Editing a nanobody against a DUF3060 protein

The target is a DUF3060 domain-containing protein from Mycobacteriaceae.

Target sequence: MPPGSTFSVSGTHKQVAVYCDECSVNVSGVSNTVEILGNCDTLTVSGVENAVTVDTAVKIGVSGFDNRVTYHSGEPDVSKSGNNNTVQQG

Starting nanobody, numbered sequentially along the chain: QVQLVESGGGVVQPGRSLRLSCAASGFTSDPFAMGWYRQAPGKQRELVARIIIRIGKINYADSVKGRFTISRDNSKNTMYLQMNSLKPEDTAVYYCAAWEPVSRGLLQTHWGQGTQVTVSS

Predicted complex (target, then binder):
Amino acid sequence: MPPGSTFSVSGTHKQVAVYCDECSVNVSGVSNTVEILGNCDTLTVSGVENAVTVDTAVKIGVSGFDNRVTYHSGEPDVSKSGNNNTVQQG
Amino acid sequence: QVQLVESGGGVVQPGRSLRLSCAASGFTSDPFAMGWYRQAPGKQRELVARIIIRIGKINYADSVKGRFTISRDNSKNTMYLQMNSLKPEDTAVYYCAAWEPVSRGLLQTHWGQGTQVTVSS
């Protein structure tokens, strides 16, 4: 995904891997598993029980319920709301 | 179809080295990226190292930077992980992974079966 573009995942039980070069990624829906290779500008996760990993991100926003976000390195600006959402380095 | 076969795992003392290999076959075109993940008992699988082959970008987990080196032999379709200065916390099953391009930035992920690395006195 080129710089400035947006990639969206929605639906239920999808498994997606994507390359991001300063793109934005939106994940919504239920029980989706998303792996983002590369550098994401803005990662937004909403919905329920989504699992998202990213190499690096500038901003990470999580809302909804039981979502889990992992970034591999860097110092993203993290915003969390909703219930039982997790953002951690791993 | 696509097969990833890890080798080189074993039991070693702290401070020693191991070299893991991942032999890849069955790809219809070159993979977009290849890498290593690991999973210790009771923990989630975590990225160790990945190379994005087309652009030559390499990512390492902070916990292994300076100690582990990922490399690839294009002529042999083989990826390596050189693991130096091993610590007990490096004990895990190590998995080879490859990302095959599908369309417009989308990737298909393939996993190996894993090789055990144990670092103990």

All structures and outcomes here are computed predictions, untested by experiment.

Q: The binder's Phe32 rests on target Tyr19, Ala33 grazes target Leu37, and Leu106 meets target Phe7. Would F32I, A33R and L106F make a poorer binder?

A: Yes, far poorer, by prediction. No reliable pose emerges, so contacts cannot single out a cause.

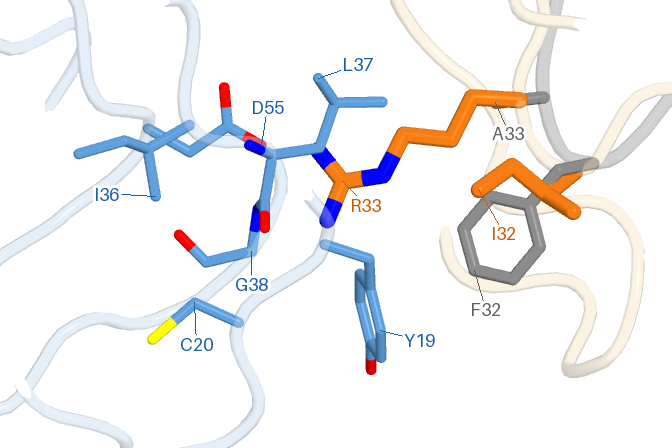
A33R and F32I overlaid on the earlier pose near target Tyr19 and Leu37, with old side chains gray, new ones orange and target residues blue. Each close-up shows one of several predicted models, with close polar atoms joined by dashes; some don't hold up in repeat predictions, and the text doesn't count them.

Q: The binder's Arg50 forms salt bridges with target Glu35 and Asp55 and lies against Leu37. Binder Arg104 brushes target Met1, and Leu106 meets target Phe7. Are R50S, R104I and L106V bad news?

A: Yes, predicted binding suffers badly. The pose is uncertain, but serine cannot pair with two acids as arginine does, a plausible cost.

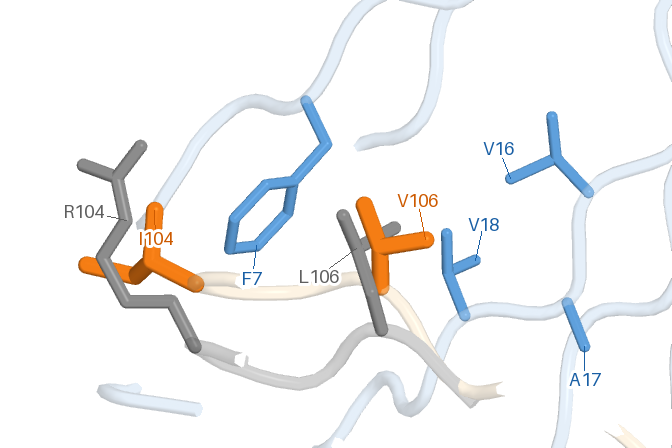
L106V and R104I, with target Phe7 and Val16.

Q: Binder Ile52 rests on target Tyr19, which binder Ile55 grazes, and Lys57 hydrogen-bonds to target Asn39. Does the I52H, I55L, K57T variant bind more tightly than the working design?

A: No, about as tightly in the model, and it is not kept. His52 meets target Leu37 and hydrogen-bonds to Asp55, Leu55 still grazes target Tyr19, and Thr57 loses touch. Gains and losses may cancel.

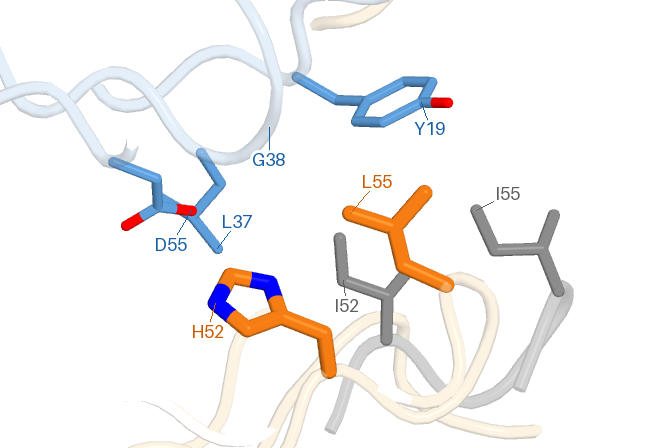
I52H and I55L, with target Tyr19, Leu37 and Asp55.

Q: Binder Arg50 bridges both target acids, Trp99 hydrogen-bonds to target Glu35 and covers Leu37, and Thr109 skims target Ala17 and Glu35. With R50K, W99F and T109N, would the binder hold more firmly?

A: No, the predicted hold is weaker. Lys50 keeps only the salt bridge to Asp55, Phe99 packs without a hydrogen bond, and Asn109 hardly reaches the target. Target Glu35 loses two polar partners at once, which may explain the drop.

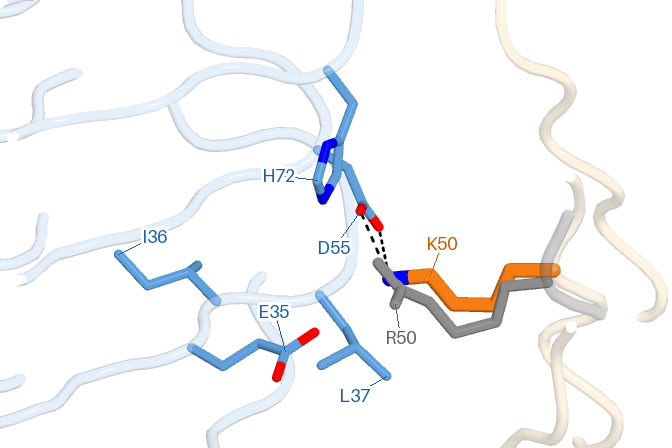
R50K, with target Glu35, Leu37 and Asp55.

Q: Suppose A33V and W99Y were present, where binder Ala33 grazes target Leu37 and Trp99 lies on target Glu35 and Leu37. Would the binder be poorer?

A: Yes, it is predicted to be. Val33 presses on target Leu37 and Tyr99 keeps the hydrogen bond to Glu35, so local contacts do not explain it. Farther away, binder Leu106 leaves target Phe7, and Asp62 loses its hydrogen bond to target Gln89.

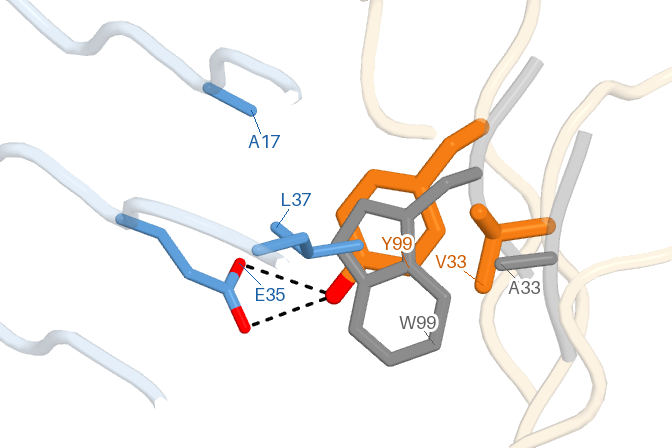
W99Y and A33V, with target Ala17, Glu35 and Leu37.

Q: Binder Ile55 brushes target Tyr19, while Leu107 pairs backbones with target Ala17 and nestles against Val18 and Leu37. Do I55G and L107F spell trouble?

A: Yes, computed binding falls sharply. Gly55 makes no lasting contact. Phe107 keeps the backbone bond but trades target Leu37 for Tyr19, and binder Gly105 loses its backbone bond to Tyr19. The larger ring may disturb how the binder's CDR3 loop lines up with this target strand.

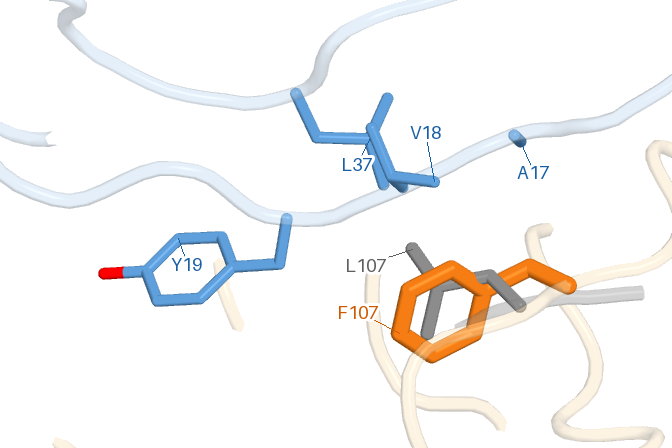
L107F, with target Ala17, Val18, Tyr19 and Leu37.

Q: Binder Phe32 sits on target Tyr19, and Arg50 pairs with target Glu35 and Asp55. Does the F32Y, R50Q variant bind more tightly?

A: No, far less tightly, as modelled. Tyr32 adds contact with target Leu37, but neutral Gln50 makes neither salt bridge. Extra packing apparently cannot replace the charge pairing.

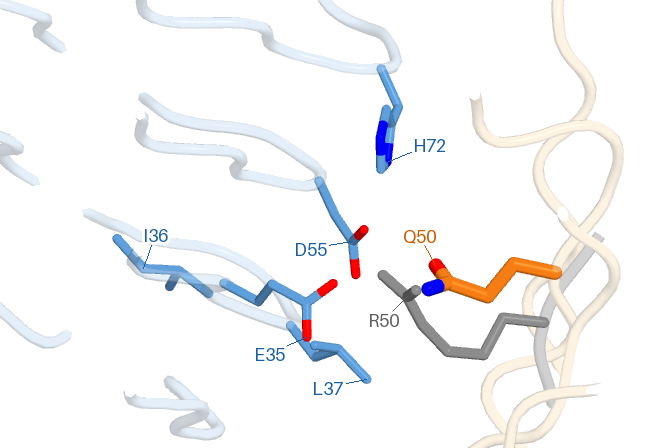
R50Q, with target Glu35, Asp55 and His72.

Q: Binder Arg50 bridges the target acids, Asn59 grazes target Asp55, and Arg104 brushes target Met1. Would R50Y, N59K and R104F give a firmer grip?

A: No, the predicted grip is much weaker. There is no dependable pose, but a nearby lysine seems unable to stand in for Arg50 in this combination.

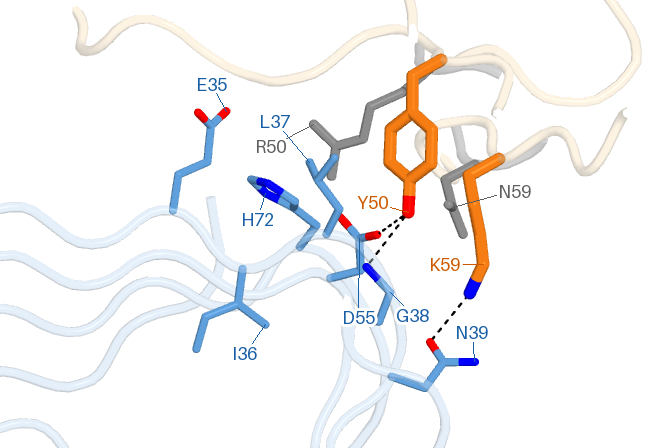
R50Y and N59K, with target Glu35 and Asp55.

Q: Binder Lys57 hydrogen-bonds to target Asn39, Leu106 meets target Phe7, and Leu107 lies against target Ala17, Val18 and Leu37. Would K57F, L106K and L107I leave a poorer binder?

A: Yes, a far poorer one is predicted, with no trustworthy pose. Putting a charge beside target Phe7 or reshaping binder residue 107 could spoil hydrophobic packing, but neither is tested alone.

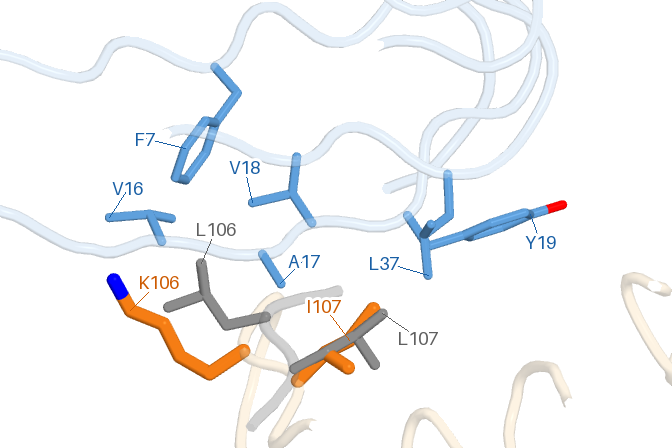
L107I and L106K, with target Phe7, Ala17 and Val18.

Q: Binder Ile52 rests on target Tyr19, and Gln108 has no lasting target contact. Are I52F and Q108E bad news for binding?

A: No, good news: predicted binding rises, and both edits enter the working design. Phe52 spans target Tyr19 and Leu37, and binder Ile55 settles onto Tyr19. Glu108 stays clear, so fuller coverage of this hydrophobic patch is the likelier reason.

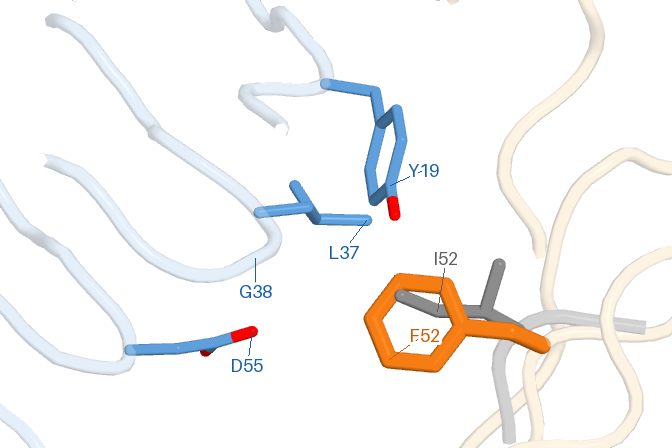
I52F, with target Tyr19 and Leu37.

Q: Binder Arg50 bridges the target acids, Gly105 pairs backbones with target Tyr19, and Thr109 skims target Ala17 and Glu35. Does the R50I, G105Y, T109K variant bind more tightly?

A: No, modelled binding is far weaker, and the pose is unresolved. Isoleucine cannot form salt bridges, and tyrosine may crowd a backbone position suited to glycine.

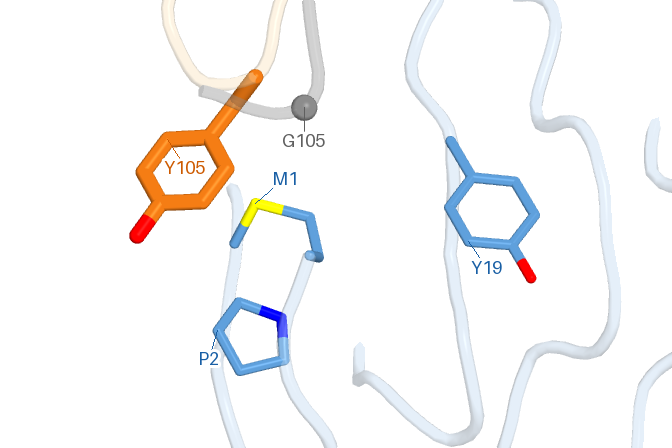
G105Y, with target Met1, Pro2 and Tyr19.

Q: Binder Trp99 hydrogen-bonds to target Glu35 and covers Leu37, while binder Val102 and Ser103 make no regular contact. With W99F, V102I and S103R, would the hold be firmer?

A: Yes, by prediction, and all three are carried forward. Phe99 keeps the packing without the hydrogen bond, binder Tyr37 closes on target Glu35, and Ile102 and Arg103 stay clear. Unlike in the earlier W99F variant, Arg50 remains, perhaps making that bond dispensable. No single edit can take the credit.

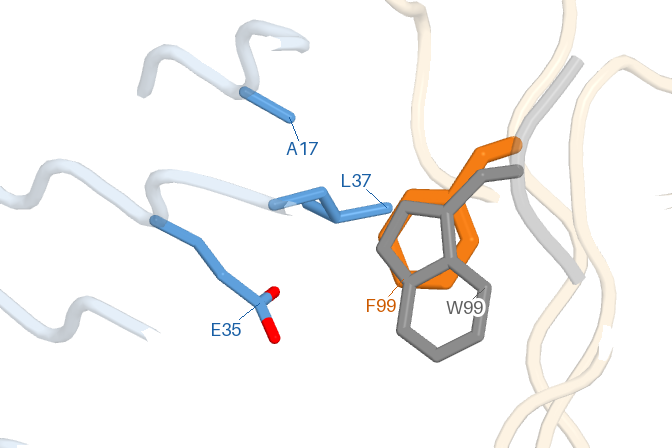
W99F, with target Ala17, Glu35 and Leu37.

Q: Binder Phe99 lies on target Glu35 and Leu37, Leu106 on target Phe7, and Leu107 on target Ala17, Val18 and Leu37. Suppose F99Y, L106M and L107W were present. Would the binder be poorer?

A: Yes, much poorer in the model, which finds no convincing pose. Tryptophan may be too bulky at 107, echoing the L107F variant.

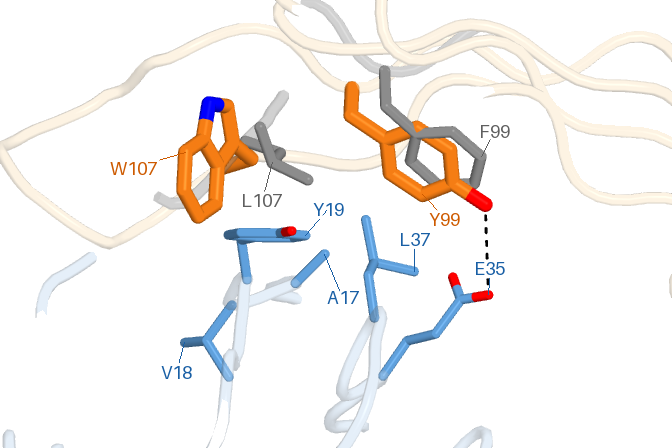
L107W and F99Y, with target Ala17, Val18, Glu35 and Leu37.

Q: Binder Phe32 and Phe52 both press on target Tyr19, the latter also on Leu37. Do F32N and F52K hurt?

A: Yes, predicted binding suffers. Asn32 only grazes target Tyr19, while Lys52 gains a salt bridge to target Asp55 but leaves Leu37. The new charge pair seems not to repay the lost hydrophobic contact.

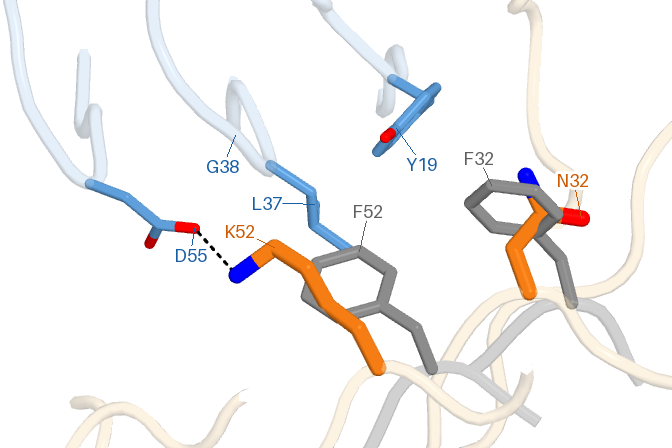
F52K and F32N, with target Tyr19, Leu37 and Asp55.

Q: Binder Phe32 rests on target Tyr19, while binder Asp30 and Glu100 have no stable target contact. Does the D30E, F32L, E100T variant bind more tightly?

A: Yes, it is predicted to, and it becomes the working design. Leu32 stays on target Tyr19, joined by binder Leu107. Binder Asp62 switches from target Gln89 to a backbone bond with Gly90, and binder Gln44 leaves target Arg68. Glu30 and Thr100 stay clear. Leucine may allow a snugger fit, though removing a negative charge could also help against an acidic target.

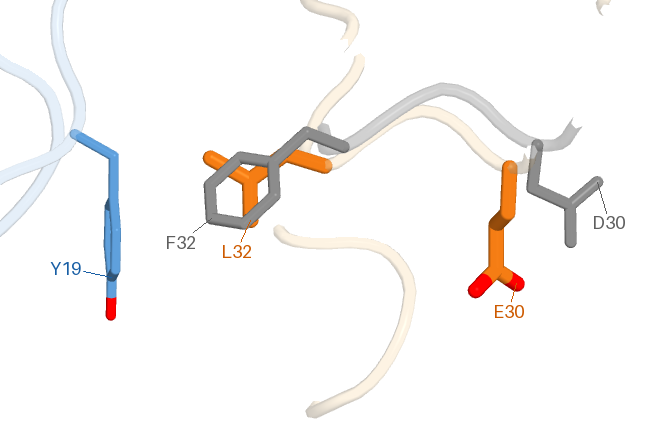
F32L and D30E, with target Tyr19.

Q: Binder Phe52 covers target Tyr19 and Leu37, and Thr109 skims target Ala17. Would F52Y and T109V make the binder hold on more firmly?

A: No, less firmly, as computed. Tyr52 keeps the packing and adds hydrogen bonds to target Asp55 and the Gly38 backbone, while Val109 still skims Ala17. These contacts do not explain the loss, though stripping water from the hydroxyl might cost more than its bonds return.

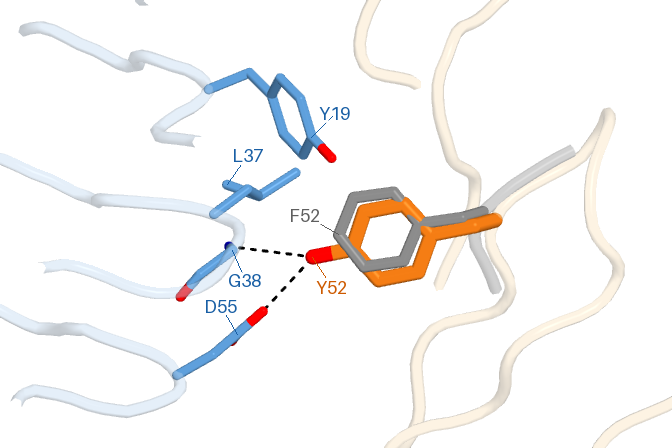
F52Y, with target Tyr19, Leu37, Gly38 and Asp55.

The best design carries D30E, F32L, I52F, W99F, E100T, V102I, S103R and Q108E. It is predicted to bind far better than the start, with a confidently modelled interface.

Final sequence: QVQLVESGGGVVQPGRSLRLSCAASGFTSEPLAMGWYRQAPGKQRELVARIFIRIGKINYADSVKGRFTISRDNSKNTMYLQMNSLKPEDTAVYYCAAFTPIRRGLLETHWGQGTQVTVSS

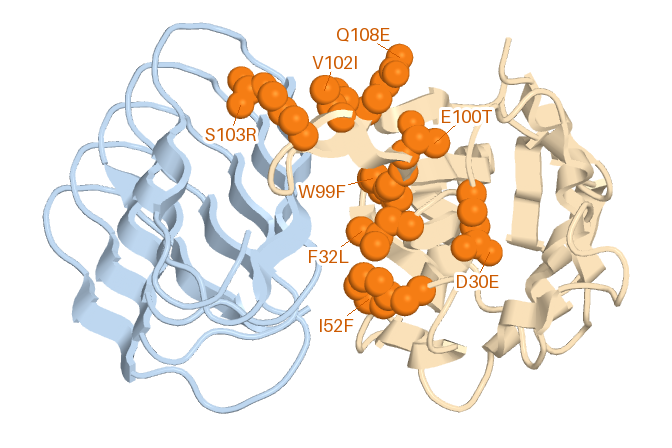
The final complex, with the target pale blue, the binder pale orange and changed side chains as orange spheres.

The predictions favor arginine at binder position 50, reaching both target Glu35 and Asp55. Every variant replacing it fares worse, even with lysine, though always alongside other edits. Around it they favor hydrophobic side chains: Leu32 and Phe52 over target Tyr19, and Phe52 and Phe99 over target Leu37.

In CDR3 they favor Gly105 and Leu107 pairing backbones with target Tyr19 and Ala17, and Leu106 on target Phe7. The binder's framework adds Tyr37, Leu47 and Asp62, against target Glu35, His72 and Gly90 respectively. The predictions argue against large rings at 105 to 107, and against trading hydrophobic contact at 32 and 52 for extra polar bonds.